# A nanobody against a Sphingomonas GAF domain, swap by swap

The surface that the nanobody covered was mostly helical. It had a patch of small and nonpolar side chains in the middle, charged residues around the rim, and a loop along one side. It belonged to our target, a GAF domain-containing protein from Sphingomonas.

Target sequence: MSISFYSVASKPDNESDREKSIARTGILAEPHQEKFHSILDCVRGALHARAAAITIVYQDSTYLVSALGFDAGIYKRSSSLCAHTILSPDSLTVVPDTAADERFAGNPYVDTIEGIRFYIAAPLLDENGAALGALCAFDQKAREVVTEEDRAVLWELKIKAEAIVNSIRGDGEEIPKETLVAPTGVSEAER

Starting nanobody: QVQLVESGGGLVQPGGSLRLSCAASGITFKVLATGWYRQAPGKQRELVARSYGDLVEVYADSVKGRFTISRDNDKSTVYLQMNSLKPEDTAVYYCNIRTDDEVTNDVYDSWGQGTQVTVSS

Co-folded model of the target and the binder:
């Protein structure tokens, strides 16, 4: 048995502004998976990565609003790798080997068979520069190097993803709780 | 299994043009990226051009404005148009296709055997 501890990301200073912005976009109000699939395919091709996702970090959850090679859905923020990415809105998070990174070593998604060993993410910004979530790629196979070309391609793709996120218009109303709160793995049988 | 066959190489004078073709067969998975690499004698293989879907194209600085990657999905063929060729473009050129295993979601590279391009006066 291995007992491991990982770093739980803090909330950014602008958390309240982030939450208001997420509500305004409407990104969590209804399904948007297919809008991002061509971008996610490009991310997977550019980074040679098994999985890619669009994530939104909201309240106690990280929402994988679109994903390829990993299940879309609602995940705990406390164990989310993307919860760290939103803390640095001006830069990529580049983790060639998560098991060697103090933020992620021992994380439930890292410290498991076929867990995440490579993680790279670009923050997704609203029109005011608030980081709402991330465009990320990850793989069970760690990397020795992440090139400047890899970083540049991801940055270009994040700008395209931001355009889609910011084109979705909500009316500022509260996001429906059924859409946001359903835990991954909780089934209808629990009702 | 994926098989890639390059053609269109040869000897050309400086300033000339060539069009390389890469015919792909045996592709049963989604194509995530297509590209061209080259390797000169005594040097490491280097990226020339890659295309990621219809969204992003990347070119080595040394070939920008002179080379263009394209493809014909109906013919499963990738092209490299090479204009204004220089002696330093002399190399073996390799086609690369990156595919998705839809069952495992693993990403695989497939390579051709290469075609020689020689730019000499």
């Amino acid at each position: 048995m291995s007992i491991s501890f990982y770093s739980v990301a803090s909330k950014p200073d602008n958390e309240s502004d982030r939450e208001k912005s997420i509500a305004r976009t409407g990104i969590l109000a209804e399904p948007h998976q297919e809008k991002f699939h061509s971008i996610l395919d490009c991310v997977r091709g550019a980074l040679h990565a098994r999985a890619a996702a669009i994530t939104i970090v909201y309240q106690d959850s990280t929402y994988l609003v679109s994903a390829l090679g990993f299940d879309a859905g609602i995940y705990k923020r406390s164990s989310s790798l993307c919860a760290h990415t939103i803390l640095s809105p001006d830069s990529l998070t580049v983790v060639p080997d998560t098991a060697a990174d103090e933020r992620f070593a021992g994380n439930p998604y890292v410290d498991t068979i076929e867990g995440i060993r490579f993680y790279i993410a670009a923050p997704l910004l609203d029109e005011n520069g608030a980081a709402l979530g991330a465009l990320c790629a990850f793989d069970q196979k760690a990397r020795e190097v992440v090139t400047e070309e890899d970083r540049a391609v991801l940055w270009e793709l994040k700008i395209k993803a931001e355009a889609i996120v910011n084109s979705i218009r909500g009316d500022g109303e509260e996001i429906p709780k059924e859409t946001l709160v359903a835990p991954t793995g909780v089934s209808e049988a629990e009702r | 299994q994926v098989q890639l066959v390059e053609s269109g190489g040869g000897l050309v004078q400086p300033g000339g043009s060539l069009r390389l073709s890469c015919a792909a067969s045996g592709i049963t998975f989604k194509v995530l990226a297509t590209g061209w690499y080259r390797q000169a004698p005594g040097k490491q293989r280097e990226l020339v051009a890659r295309s990621y879907g219809d969204l992003v194209e990347v070119y080595a600085d040394s070939v920008k404005g002179r080379f263009t990657i394209s493809r014909d999905n109906d013919k499963s063929t990738v092209y490299l148009q090479m204009n204004s060729l220089k002696p330093e473009d002399t190399a073996v050129y390799y086609c690369n296709i990156r595919t998705d295993d839809e069952v495992t979601n693993d990403v695989y590279d497939s390579w051709g055997q290469g075609t020689q391009v020689t730019v000499s006066s």

Nothing here was measured: the structures were predicted, and every effect on binding was a judgment computed from the modelled interface. Residues are numbered sequentially along each chain, without an antibody numbering scheme.

At the start, the binder's CDR1 lay against the target's D41, R44 and G45. CDR2 covered target C42 and A46 and extended to V153, L157 and K160, while CDR3 reached R44 and the target's loop residues H48 and R50. In each round, a script made one or two swaps in the best binder so far, which we will call the working design. Every swap was in the binder.

## Round 1: L32Y and T104S

We began with L32, a CDR1 leucine resting against the target's D41, R44 and G45, and T104, a CDR3 residue whose backbone hydrogen-bonded to target R50. They became tyrosine and serine.

Predicted affinity fell sharply. Y32 kept target D41 and G45 but lost R44, and S104 had no lasting contact. Binder D100 and N105 also lost their packing against the target. The ring may have been too bulky for the leucine's place, or serine may have loosened CDR3; the pair did not tell us which.

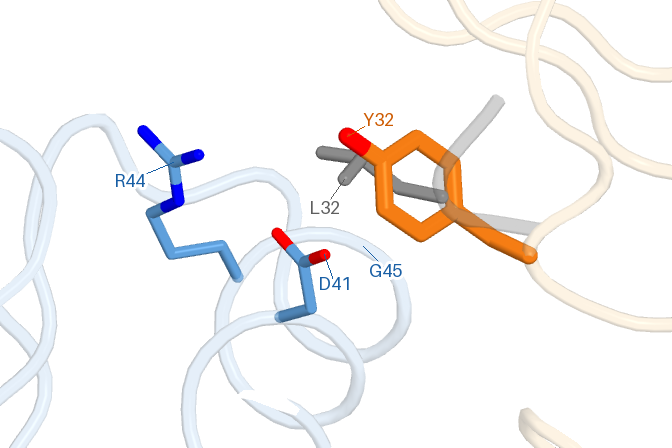
The L32Y swap beside target D41, R44 and G45, with the old side chain in gray, the new one in orange and target residues in blue. Only one of the repeated predictions is pictured each time, with dashes for its possible hydrogen bonds; the text follows the consensus of the predictions, so the two can differ.

## Round 2: A33T and V56I

Both swaps made a small side chain a little larger. A33 in CDR1 had no consistent partner, while V56 in CDR2 sat against the target's V153, E156 and L157.

Together they were predicted to improve binding, and both entered the working design. T33 now touched target G45, which binder Y52 no longer did. I56 kept target E156 and L157 and exchanged V153 for K160. Although CDR3 lost some packing, the added bulk plausibly filled space along the helices. Neither swap could take the credit alone.

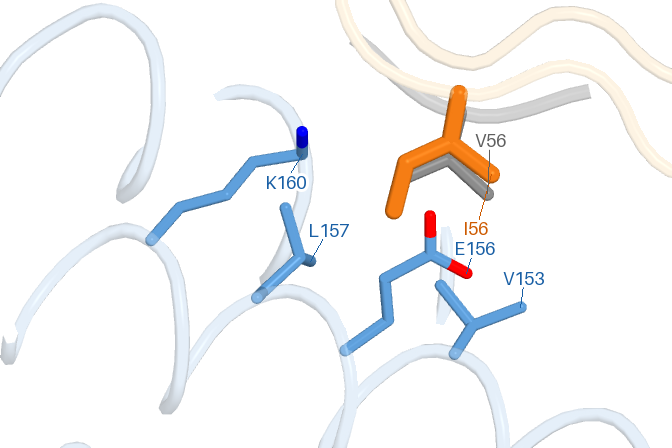
The V56I swap with target V153, E156, L157 and K160.

## Round 3: T33Q and D109E

Next, T33, which leaned on target G45, became glutamine. D109, a CDR3 hydrogen-bond partner of target H48, became glutamate.

Computed binding was essentially unchanged, so the working design stayed. Q33 only grazed target G45 and A46, and E109 only grazed H48. Meanwhile the binder's R50 formed a salt bridge with target E149, and its R98 bonded to the backbone of target A46. These gains may have offset the weakened contacts.

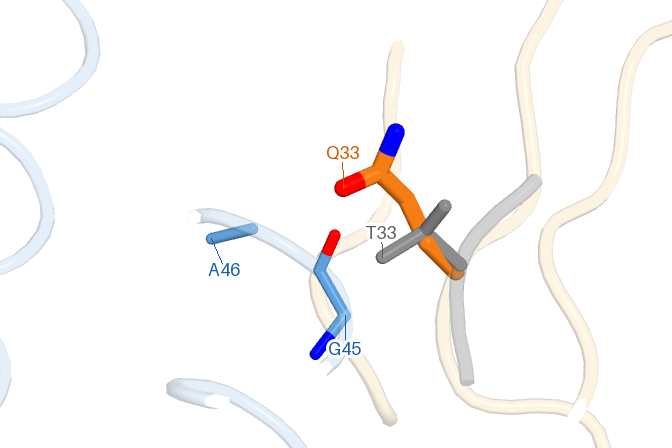
The T33Q swap near target G45 and A46.

## Round 4: L32I and R50E

L32, against target D41, R44 and G45, became its isomer isoleucine. The binder's own R50, in CDR2, had no regular partner in the working design and became glutamate.

This pair ranked far lower and was dropped. The nanobody could not be placed reliably, leaving no new contacts to read. Isoleucine branches closer to the backbone than leucine and may have fitted poorly. Alternatively, the charge reversal may have put an acid near target E149, which the arginine had reached in round 3.

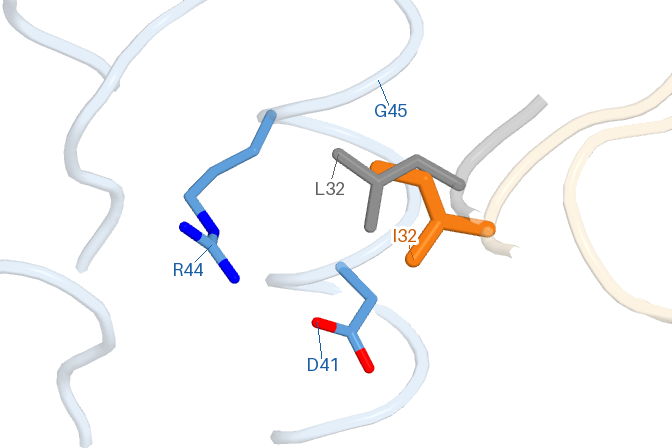
The L32I swap, shown with target D41, R44 and G45.

## Round 5: Y52I and V107T

Y52 in CDR2 covered the target's C42, A46 and V153, and V107 in CDR3 lay against target H48. They became isoleucine and threonine.

Predicted affinity held about level, and neither swap was kept. I52 covered the same residues as the tyrosine, suggesting that this nonpolar patch did not require an aromatic ring. T107 hydrogen-bonded to target H48 while binder D109 stopped doing so, which looked like an even trade. Binder R50 reached target E149 and the backbone of G45 and A46, with no net benefit.

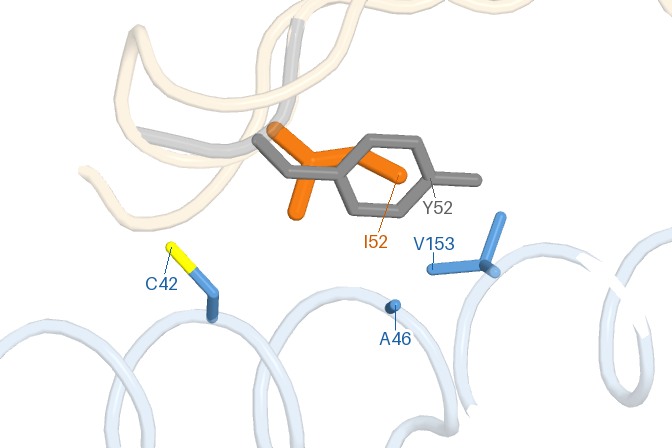
The Y52I swap over target C42, A46 and V153.

## Round 6: F29G

Here a single swap removed a whole side chain. F29 belonged to CDR1 but made no sustained contact with the target.

Computed binding went up, and G29 joined the working design. The glycine had no target partner either. Elsewhere, binder D100 regained its packing against target R44, and binder K30 came close to that same arginine, an unfavorable pairing of positive charges. The contacts did not clearly explain the gain; perhaps glycine let CDR1 settle differently.

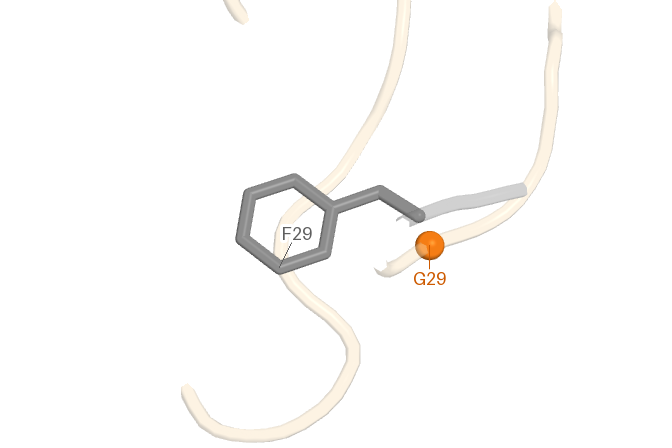
The F29G swap, with no target residue close enough to be drawn.

## Round 7: Y108N

Y108 in CDR3 only brushed the target's H48. It was replaced by the smaller, polar asparagine.

The design ranked about the same, and the tyrosine stayed. N108 brushed target H48 just as lightly, so the ring had probably contributed little to the interface.

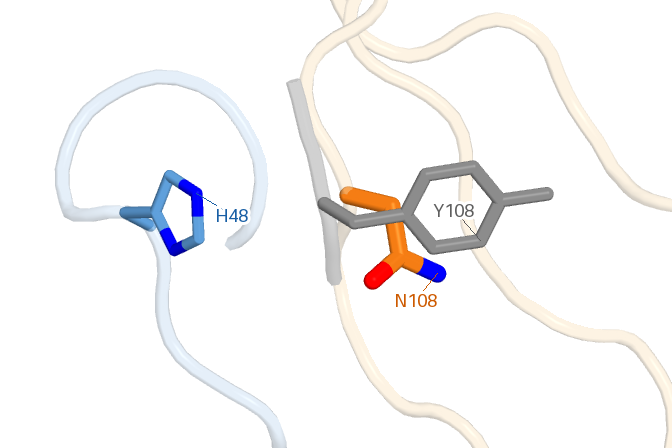
The Y108N swap near target H48.

## Round 8: L32M and L55M

Two leucines became methionines. L32 sat against target D41, R44 and G45, and L55 in CDR2 nestled among target I39, C42 and K160.

The pair was predicted to impair binding and was set aside. Yet both methionines kept the old partners, M55 added target S38, and binder Y52 gained a hydrogen bond to target E149. The contacts therefore offered no explanation. Methionine is more flexible than leucine and may have fitted less snugly at either site.

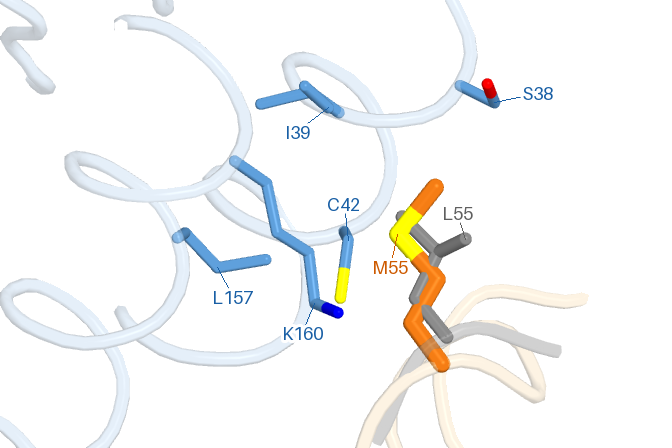
The L55M swap among target S38, I39, C42, L157 and K160.

## Round 9: Y108F

We returned to Y108, at the fringe of target H48. This swap kept the ring and removed the hydroxyl.

Predicted affinity hardly moved, and the working design remained as it was. F108 still made only glancing contact with target H48, so the hydroxyl also seemed dispensable. The bond from binder Y52 to target E149 reappeared without any evident reward.

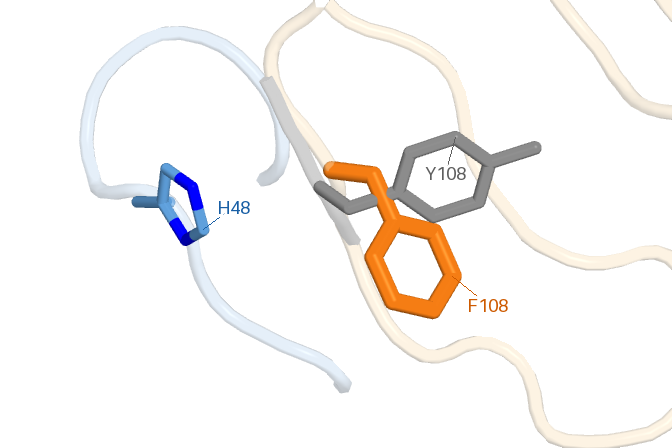
The Y108F swap beside target H48.

## Round 10: L55W and N105G

L55, among target I39, C42 and K160, became tryptophan. N105 in CDR3, which touched target G69 and hydrogen-bonded to R44 through its own backbone, became glycine.

Computed binding went down, and both swaps were discarded. W55 kept the leucine's partners, added target L157 and I164, and hydrogen-bonded to S38. G105, however, only skimmed target R44 and R50. A more flexible CDR3 may have cost more than the tryptophan gained, or the large ring may itself have been an awkward fit.

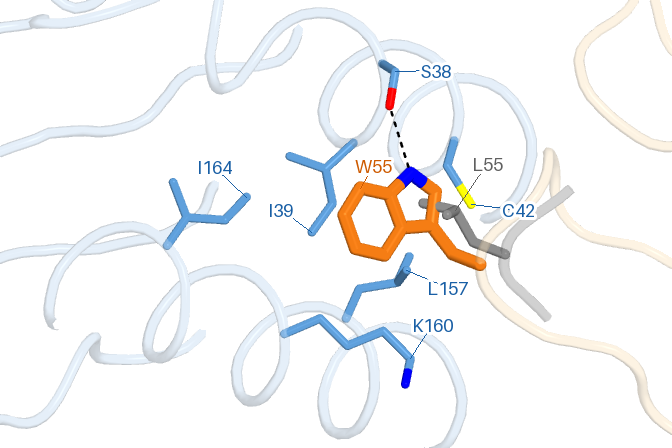
The L55W swap with target S38, I39, C42, L157, K160 and I164.

## Round 11: Y52P

Y52, lying across target C42, A46 and V153, was changed to proline, with no accompanying swap.

Predicted affinity fell steeply, so the tyrosine stayed. P52 touched only target A46. New polar contacts, including a salt bridge from binder R50 to target D150, did not compensate. Proline probably left the nonpolar patch partly uncovered, where isoleucine had spanned it, and its rigid backbone may also have distorted CDR2.

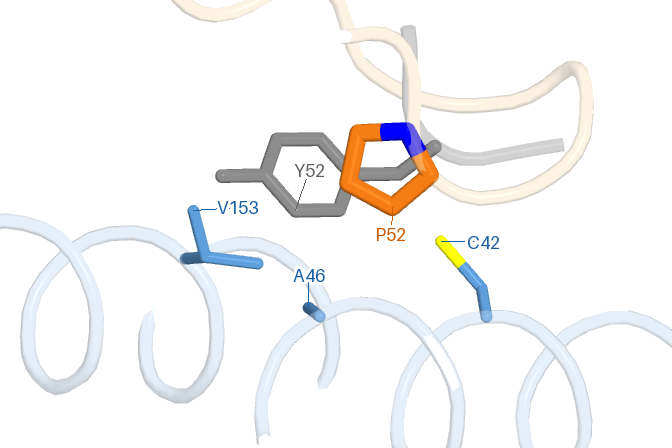
The Y52P swap with target C42, A46 and V153.

## Round 12: L32K and R98L

L32, against target D41, R44 and G45, became lysine. R98 in CDR3, which lay along target G45 and H48 and hydrogen-bonded to the G45 backbone, became leucine.

These swaps were predicted to diminish binding greatly and were not kept. No trustworthy arrangement of the complex emerged. Lysine may have been repelled by target R44, and leucine cannot make the arginine's side-chain hydrogen bond. Either could have been responsible.

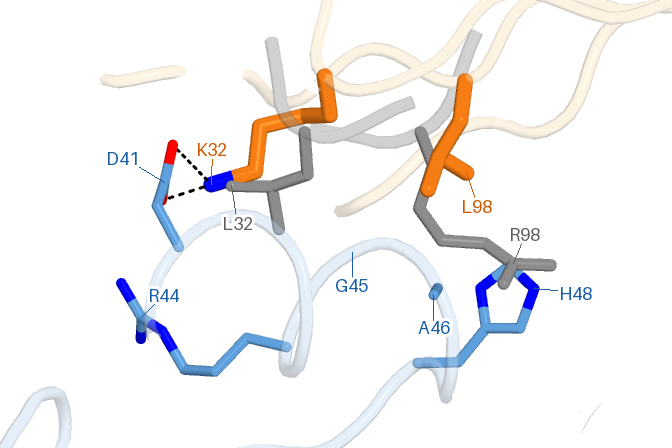
The L32K and R98L swaps with target D41, R44, G45, A46 and H48.

## Round 13: L55V

This time L55 was changed on its own. The leucine, in contact with target I39, C42 and K160, was shortened to valine.

The variant ranked lower, and leucine was retained. V55 still met target C42 and K160 but no longer reached I39, a likely reason for the drop. Since the methionine and tryptophan designs had also ranked lower, albeit with other swaps, shape seemed to matter here along with reach.

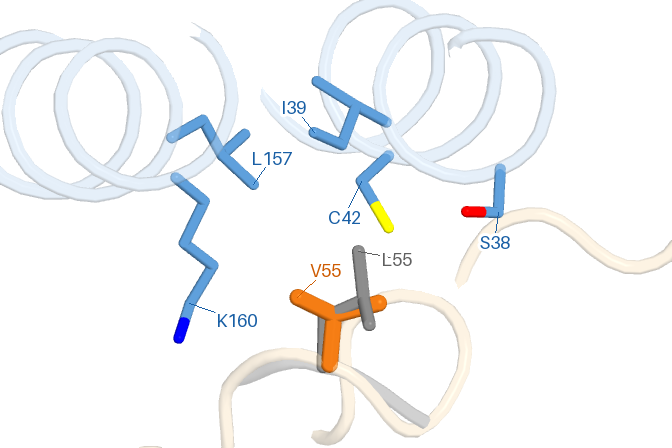
The L55V swap among target S38, I39, C42, L157 and K160.

## Round 14: Y52M and I56Y

Both swaps were in CDR2. Y52 covered target C42, A46 and V153, and I56 rested against target E156, L157 and K160.

Predicted affinity declined, leaving the working design in place. M52 kept the tyrosine's partners, whereas Y56 kept target E156, gained V153 and lost L157 and K160. New hydrogen bonds from binder L55 to target K160 and from binder R98 to target A46 were not enough. The altered packing at 56 was the likelier cause, although it was not tested separately.

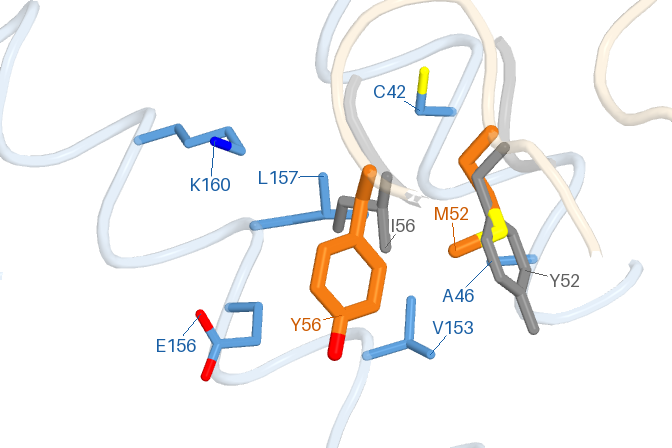
The Y52M and I56Y swaps with target C42, A46, V153, E156, L157 and K160.

## Round 15: N105L and Y108F

N105, with its backbone bond to target R44 and its contact with G69, became leucine. Y108, just brushing target H48, again became phenylalanine.

Computed binding showed no real change, and the pair was not carried forward. L105 lost target G69 but preserved the backbone bond, and F108 remained peripheral. Leucine had kept a bond that glycine lost, suggesting that position 105 needed to hold the loop's shape more than it needed an amide.

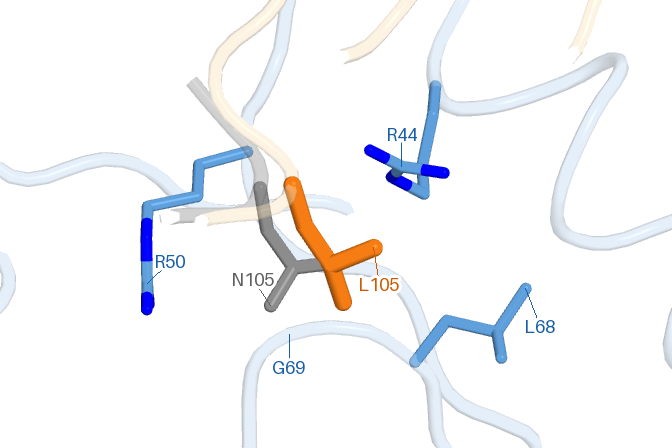
The N105L swap near target R44, R50, L68 and G69.

## Round 16: D100V and Y108S

D100 in CDR3 lay against target R44 and formed a salt bridge with it, but also sat near the like-charged target D41. It became valine, while Y108, at the edge of target H48, became serine.

The pair was predicted to boost binding and became the working design. V100 kept the packing against target R44, and S108 still only grazed H48. Binder N105 now bonded to target R44 through its side chain instead of its backbone and touched target R50, and binder K30 no longer crowded R44. Relief of charge repulsion may have outweighed the lost salt bridge. The earlier neutral swaps at 108 pointed toward valine as the cause, but did not prove it.

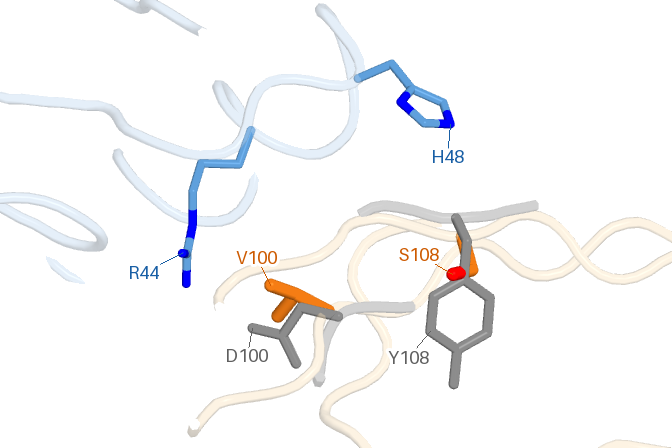
The D100V and Y108S swaps with target R44 and H48.

## The resulting design

The best design overall came from round 16 and carried F29G, A33T, V56I, D100V and Y108S. It ranked far higher than the start in predicted binding, and its interface was modelled with confidence.

Final nanobody: QVQLVESGGGLVQPGGSLRLSCAASGITGKVLTTGWYRQAPGKQRELVARSYGDLIEVYADSVKGRFTISRDNDKSTVYLQMNSLKPEDTAVYYCNIRTVDEVTNDVSDSWGQGTQVTVSS

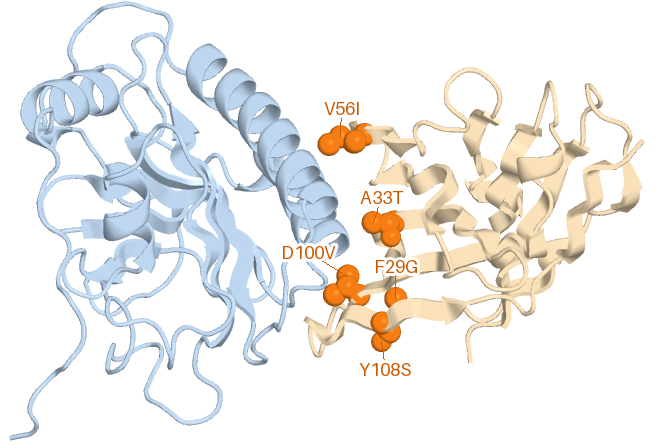
The whole final complex, with the target in pale blue, the binder in pale orange and side chains that differ from the start as orange spheres.

## What the predictions favored on this target

At the center, the predictions favored well-fitted nonpolar side chains. Binder position 52 needed to span target C42, A46 and V153, which tyrosine or isoleucine did. Leucine was preferred at 55, against target I39 and C42, and isoleucine served at 56, against L157 and K160. L32 and T33 covered target G45. Every design that replaced L32 ranked lower, though each carried a second swap.

Around that center, the best design kept polar anchors. Binder K30 paired with target D41, R98 bonded to the backbone of target G45, and N105 bonded to target R44. Binder T104 and D106 engaged target R50, while V107 and D109 met target H48. Uncharged valine suited position 100, near the target's oppositely charged D41 and R44. Glycine was favored over phenylalanine at 29, and position 108 was tolerant.

The clearest things to avoid were proline at 52 and valine at 55. Paired swaps also cast suspicion on an acid at binder position 50, a bulky ring at 56, glycine at 105 and the loss of R98. Extra contacts alone were a poor guide: the predictions favored keeping the center snugly covered and, apparently, easing like-charge encounters around it.